Nanobody substitutions against a Bacillota CMP/dCMP-type deaminase domain

Target: MKYGGRAVWNKLDKPWQEAFKLAWEAYKRGTIPIGCVITSKDGNIVSRGKNQIFDEISDNSIAGTNMAHAEINAMLGLRENNHPDIRSYILYTTTEPCPMCFGTMVMMNIRNIQYGAQDRFAGAVSLNDKLDYIKNKKIVAKKEKMR

Starting nanobody: QVQLVESGGGLVQAGDSLRLSCAASGRIENEIFSGWFRQALGKEREFVAVIFVVGGPTYYTDSVKGRFTISRDNAKNTVYLQMNSLKPEDTAVYYCARTALGYDSDTGQRIPYVYWGQGTQVTVSS

Here is the predicted structure of the unmutated complex.
């Protein structure tokens, strides 16, 4: 049976496709190829971020600072007063979040995290099991399957 | 250290197909994407195609879209470039580039490291 010309590689959910597009855009700008997307429970994208550590510094942006991780930029697009359902949102990031980014997710009340590549150097999802404060948040962090 | 071995280059005629392979000698820690670049005589190295390790999204330079397909076989730790409808302007040395996130101890940030192959010649005669 033919698939009618559809490519098998289109299996990725839309949030993942957007997150990898952002990672590629970061790479093309000469910064670290990491992208992040935050969705509502229904799958609607509510914020996006890409790494900007090596981008030019600009007003009203963390670009060019060591804090300019994709996840931080995506979370900066959220405001608690505008997102009462944030605990049901899903954060998608192309690489395992570092300690800064994971800690920010904890403080922002994000409960659902999906990440792509494991990061043996700076990845910090294991913190989810280390401190009572973090454990009490009951964060679900899942690694996306490699194909 | 991990080494990349490209293969599959050669001399072909316009309209022909070739398949390039890029095998890695061992596991690349924190690999994020793999790709192909090319360098024609007297020109700068240019991007051709990339595939992300997780999920497999692909991106191509405009001149090869629809003709070239990048793919990855994780079990063989190998990246492929299928080149169809080859043109004389595709003549170049093709380099495999496998990109991982490393660690910069001075800044504490992840930084990309690129592993390069030595290149394989593709020559397309008219």
């Amino acid at each position: 049976m033919k698939y009618g010309g559809r490519a098998v590689w289109n299996k990725l959910d839309k949030p993942w496709q957007e997150a990898f597009k952002l990672a590629w855009e970061a790479y093309k700008r000469g910064t670290i190829p990491i992208g992040c997307v935050i969705t509502s429970k229904d799958g609607n994208i509510v914020s996006r971020g890409k790494n900007q550590i090596f981008d030019e510094i600009s007003d009203n942006s963390i670009a060019g600072t060591n804090m300019a991780h994709a996840e931080i930029n995506a979370m900066l697009g959220l405001r608690e007063n505008n997102h009462p359902d944030i605990r049901s949102y899903i954060l998608y990031t192309t690489t395992e979040p570092c300690p800064m980014c994971f800690g920010t997710m904890v403080m922002m009340n994000i409960r659902n995290i999906q990440y792509g590549a494991q990061d043996r150097f700076a990845g910090a999802v294991s913190l989810n099991d280390k401190l009572d404060y973090i454990k009490n948040k009951k964060i679900v962090a899942k690694k996306e399957k490699m194909r | 250290q991990v080494q990349l071995v490209e293969s599959g280059g050669g001399l072909v005629q316009a309209g022909d197909s070739l398949r390039l392979s890029c095998a890695a000698s061992g596991r690349i820690e924190n690999e994020i994407f793999s790709g192909w670049f090319r360098q024609a005589l007297g020109k700068e190295r240019e991007f051709v195609a990339v595939i992300f390790v997780v999920g497999g999204p692909t991106y191509y330079t405009d001149s090869v879209k629809g003709r070239f397909t990048i793919s990855r076989d994780n079990a063989k730790n190998t990246v492929y470039l299928q080149m169809n409808s080859l043109k004389p302007e595709d003549t170049a040395v093709y380099y495999c580039a496998r990109t991982a996130l490393g660690y910069d101890s001075d800044t504490g940030q992840r930084i990309p490291y690129v592993y390069w192959g030595q290149g394989t010649q593709v020559t397309v005669s008219s």

The site includes a helical face (target F20, K21, W24, Y27), a loop around P33, and the D119–A122 loop. Numbering is sequential along each chain, without an antibody scheme. All structures and binding changes here are computed, not measured. The parent sequence is the best design so far, and substitutions are always in the nanobody.

1. Per the model, binding after E29D moves neither up nor down. The shorter CDR1 acid keeps the salt bridge to target R120, so either length seems adequate. The parent sequence stays.

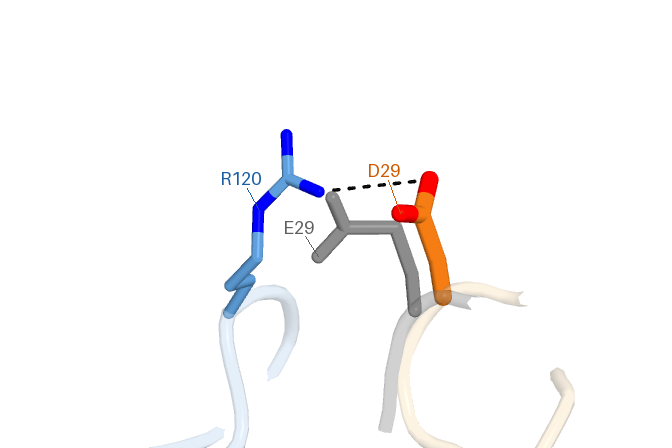
E29D beside target R120, with the old side chain gray, the new one orange and the target blue. The close-ups each come from a single predicted structure, whose polar contacts are dashed; a bond that most other predictions lack is treated as absent in the text.

2. Following N30H/G55D/Y59D, the target is predicted to be bound worse. Histidine loses N30's hydrogen bonds to target D119 and the R120 backbone. In CDR2, D55 gains a salt bridge to target R147, while D59 trades a bond to the target's K21 backbone for one to W24. The losses may outweigh the new charge pair, and the set is dropped.

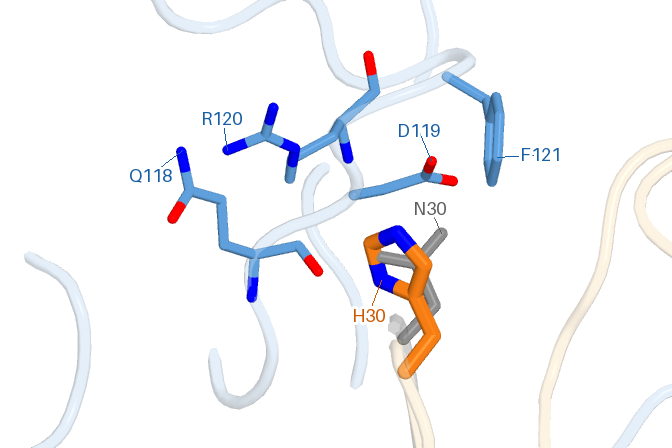
N30H with target D119, R120 and F121.

3. The P112R variant's predicted affinity rises above the parent sequence's. The CDR3 proline only grazes target I32 and P33, whereas arginine lies against target Y27 and G30 and hydrogen-bonds to the Y27 and T31 backbone. A long donor side chain plausibly suits these exposed carbonyls. P112R is carried forward.

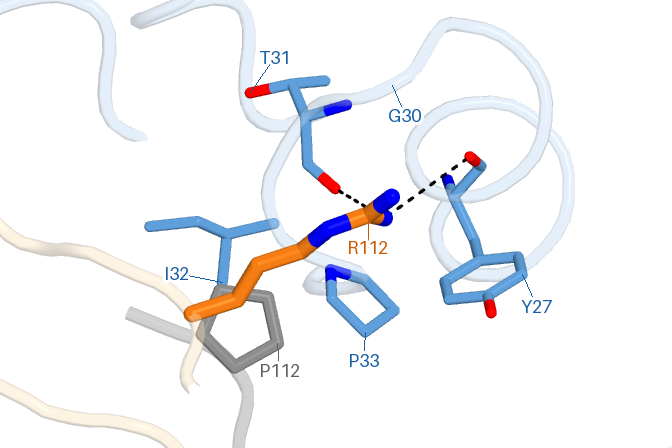
P112R with target Y27, G30, T31 and P33.

4. The N30D/I111V/R112G variant's modelled engagement fades sharply. D30 pairs with target R120 but loses the hydrogen bond to D119, a fellow acid that may repel it. G112 forfeits the arginine's contacts, and V111 loses an already marginal one. Blame cannot be divided, and none is kept.

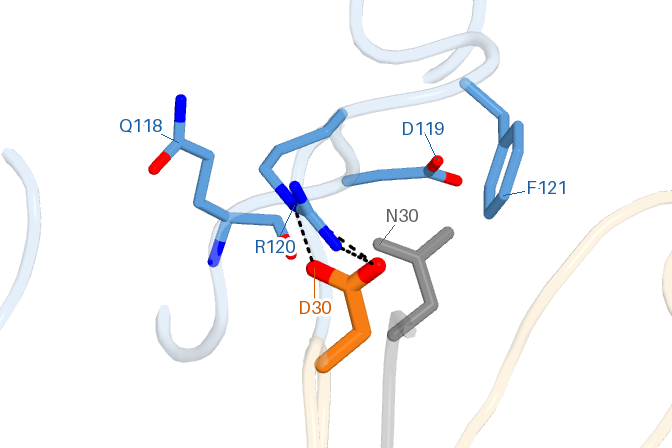
N30D with target D119, R120 and F121.

5. Engagement by the V53T/P57F/Q109G variant intensifies in the prediction. In CDR2, F57 keeps target W9 and F20 and exchanges L12 for W16 and Q17. Position 53 has no stable contact either way, and G109 retreats from target N66. Aromatic packing might help, but no substitution is isolated. This becomes the parent sequence.

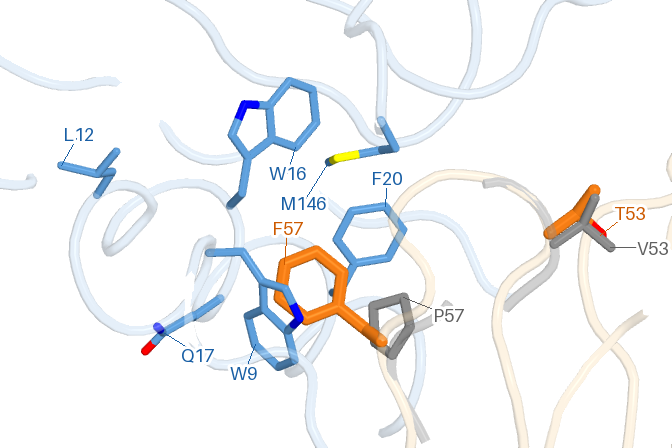
P57F and V53T with target W9, L12, W16, Q17 and F20.

6. G56E/Y59L/L101Y: a worse binder, as predicted by the model. L59 still meets target W24 but has no hydroxyl to bond with the K21 backbone. In CDR3, Y101 swaps target I34 for T95 and hydrogen-bonds to D119, while E56 only brushes the surface. The lost tyrosine bond is one possible cause. The set is discarded.

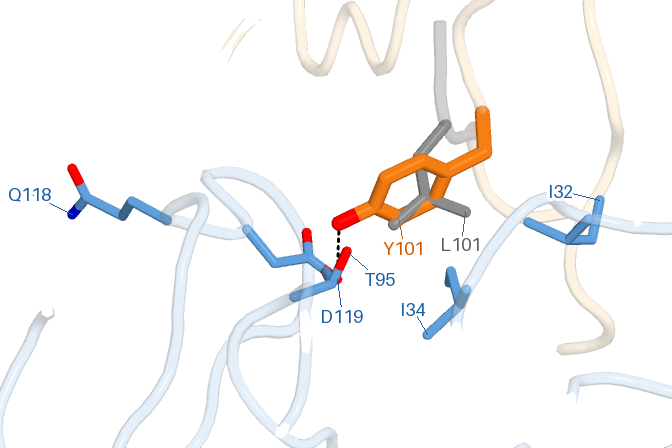
L101Y with target I32, I34, T95 and D119.

7. Per the model, binding after G56S/Y59K/L101R moves steeply downward. K59 also loses the bond to target K21, and S56 makes little contact. R101 forms a salt bridge with target D119, but putting a charge beside nonpolar target I32 may be costly. The parent sequence stands.

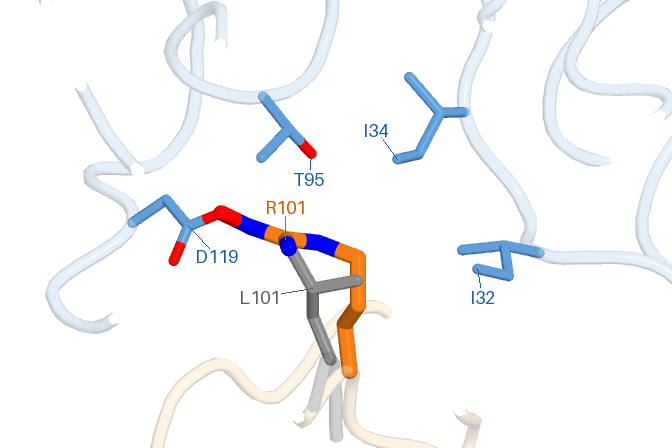
L101R with target I32, I34, T95 and D119.

8. Following R112P, the target is expected to be bound worse. Proline touches target P33 but gives up Y27, G30 and the T31 backbone bond. This lone reversal supports the arginine's value in this background, and R112 stays.

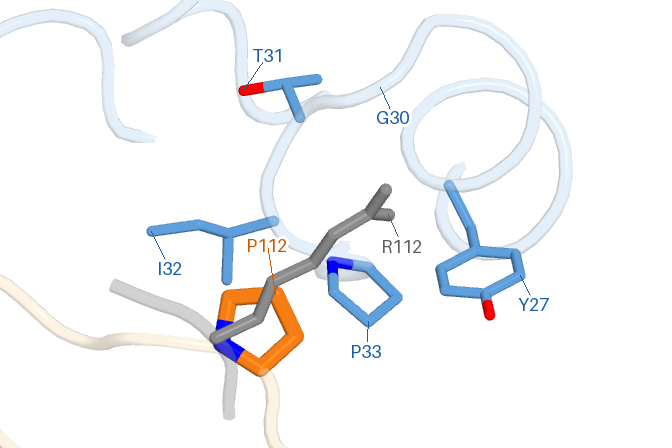
R112P with target Y27, G30, T31 and P33.

9. The L101Y/Y103S/R110Y variant's predicted affinity sinks far below the parent sequence's. Y101 again bonds to target D119, but S103 loses its own bond there and retains only F121. Y110 gains packing against target I32, I53 and A122 while surrendering the D119 salt bridge and hydrogen bonds to H69 and the E96 backbone. Dismantling this polar network likely hurts, and nothing is kept.

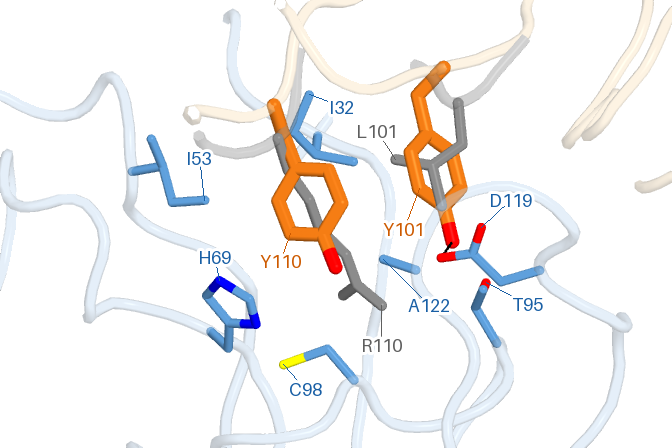
R110Y and L101Y with target I32, I53, H69 and D119.

10. The F57P/D106Y/V114Q variant's modelled engagement intensifies. P57 returns to target W9, L12 and F20, and position 106 has no lasting contact before or after. Q114 rests against target Y27 and hydrogen-bonds to it, where valine had no stable contact. That is an appealing, though unisolated, explanation, and phenylalanine at 57 is evidently dispensable. This becomes the parent sequence.

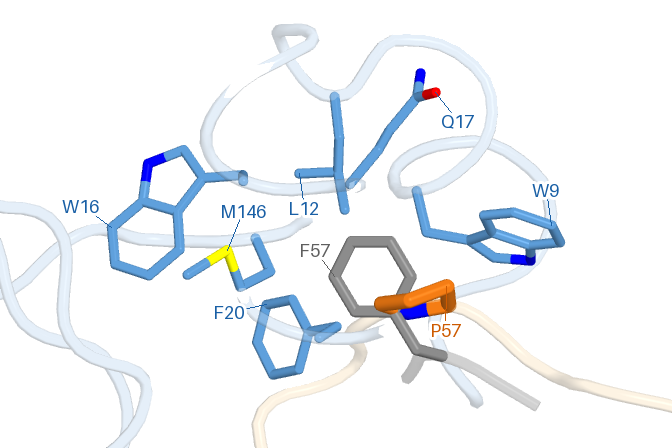
F57P with target W9, L12, W16, Q17 and F20.

11. Engagement by the F33D variant wanes drastically in the prediction. The CDR1 phenylalanine nestles among target W24, Y27 and P33. Aspartate scarcely reaches the latter two, the nanobody shifts, and its R112 loses target Y27. A small charged group seems a poor fit for this ring-lined patch, so F33 stays.

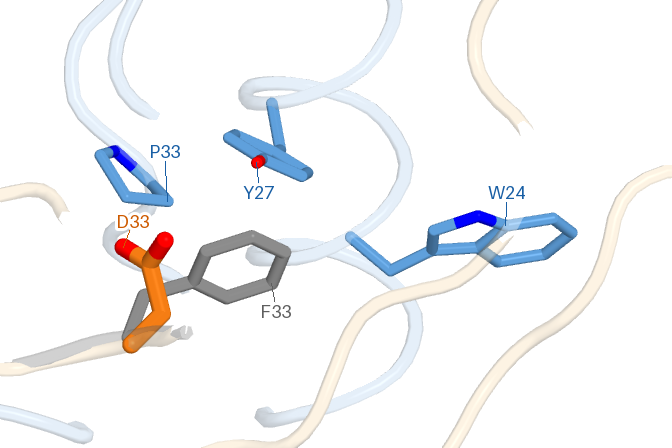
F33D with target W24, Y27 and P33.

12. P57V/R112P/Y113I: no appreciable change in predicted binding. V57 keeps target W9 and F20, and position 113 remains without stable contact. P112 loses the arginine's backbone bonds but meets target I32 and F54, while nanobody R110 regains bonds to target E96 and D119. These gains may compensate, so R112's value appears to depend on context. The parent sequence is retained.

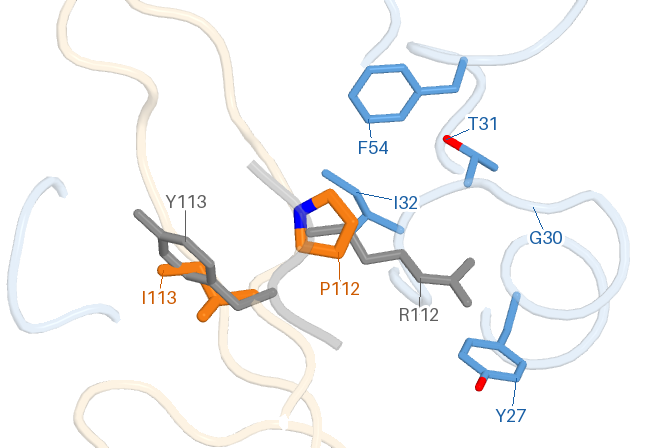
R112P and Y113I with target Y27, T31, I32 and F54.

13. Per the model, binding after N30D/P57Y/R112P moves sharply downward. D30 again trades its hydrogen bonds for a salt bridge to target R120. Y57 leaves target W9 and L12 for W16 and Q17, P112 meets only P33, and the binding orientation shifts. N30D is a suspect, having now appeared in two large declines, but never alone. The candidate is dropped.

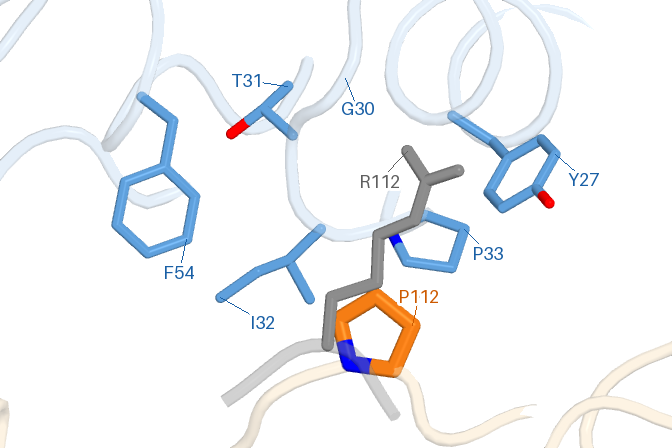
R112P with target Y27, G30, T31 and P33.

14. Following R112Y, the target is predicted to be bound much worse. Tyrosine contacts target Y27, T31, I32 and P33 but makes none of the arginine's backbone bonds. Since proline also lacks them and can be tolerated, the ring's bulk may matter too: nanobody T99 and L101 lose their contacts with this target loop. R112 remains.

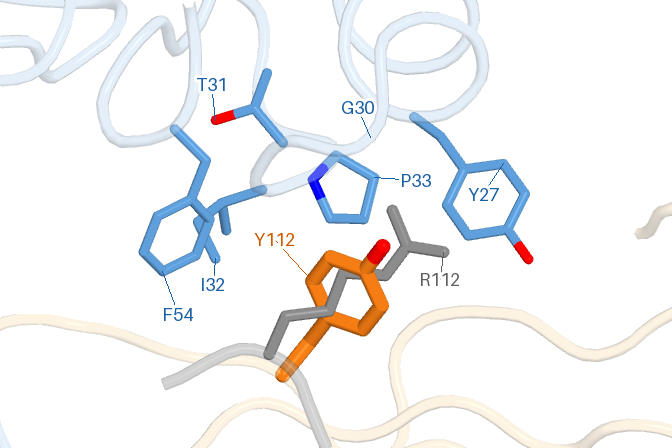
R112Y with target Y27, T31, I32 and P33.

15. The N30R/G55I/P57L variant's predicted affinity sinks below the parent sequence's. R30 keeps only target F121, losing the bonds to D119 and R120. I55 adds contact with target L12 and F20, and L57 keeps proline's partners. The added packing apparently fails to offset the losses, and the set is not kept.

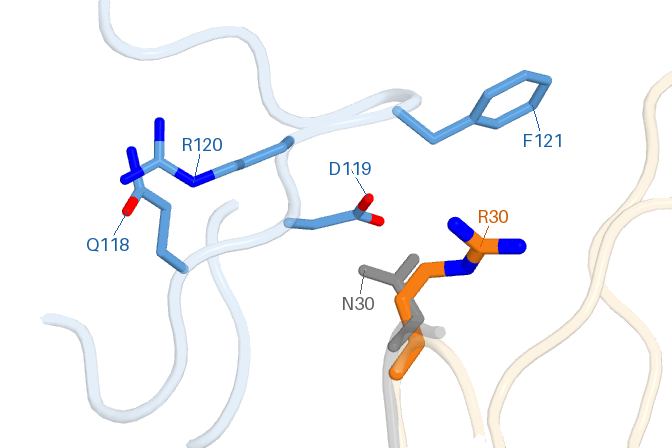
N30R with target D119, R120 and F121.

The best design is candidate 10, carrying V53T/D106Y/Q109G/P112R/V114Q. It is predicted to bind far better than the start, with a confidently modelled interface.

Final nanobody: QVQLVESGGGLVQAGDSLRLSCAASGRIENEIFSGWFRQALGKEREFVAVIFTVGGPTYYTDSVKGRFTISRDNAKNTVYLQMNSLKPEDTAVYYCARTALGYDSYTGGRIRYQYWGQGTQVTVSS

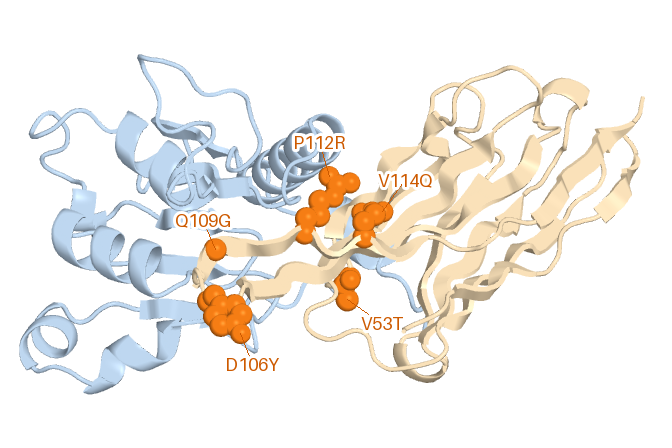
The final complex, with the target pale blue, the nanobody pale orange and side chains that differ from the start as orange spheres.

The predictions favor a nonpolar core, with nanobody F33 against target W24, Y27 and P33. Nanobody F47, V50, F52 and V54 cover the helical face throughout the final model, though they go untested, and position 57 appears to accept several nonpolar shapes.

Around that core, they favor well-placed hydrogen bonds. Arginine is the preferred residue at nanobody 112, reaching the target's Y27–T31 backbone, and either acid at 29 serves target R120. Evidence from combined substitutions also supports nanobody N30 and Y103 at target D119, Y59 at the K21 backbone, R110 at H69, Q114 at Y27, and leucine at 101 beside target I32.

The predictions argue against aspartate at 33, tyrosine at 112 and, less directly, replacing N30 or Y59. New salt bridges at 30, 55 or 101 appear only in candidates predicted to bind worse, so avoid trading existing packing or hydrogen bonds for them.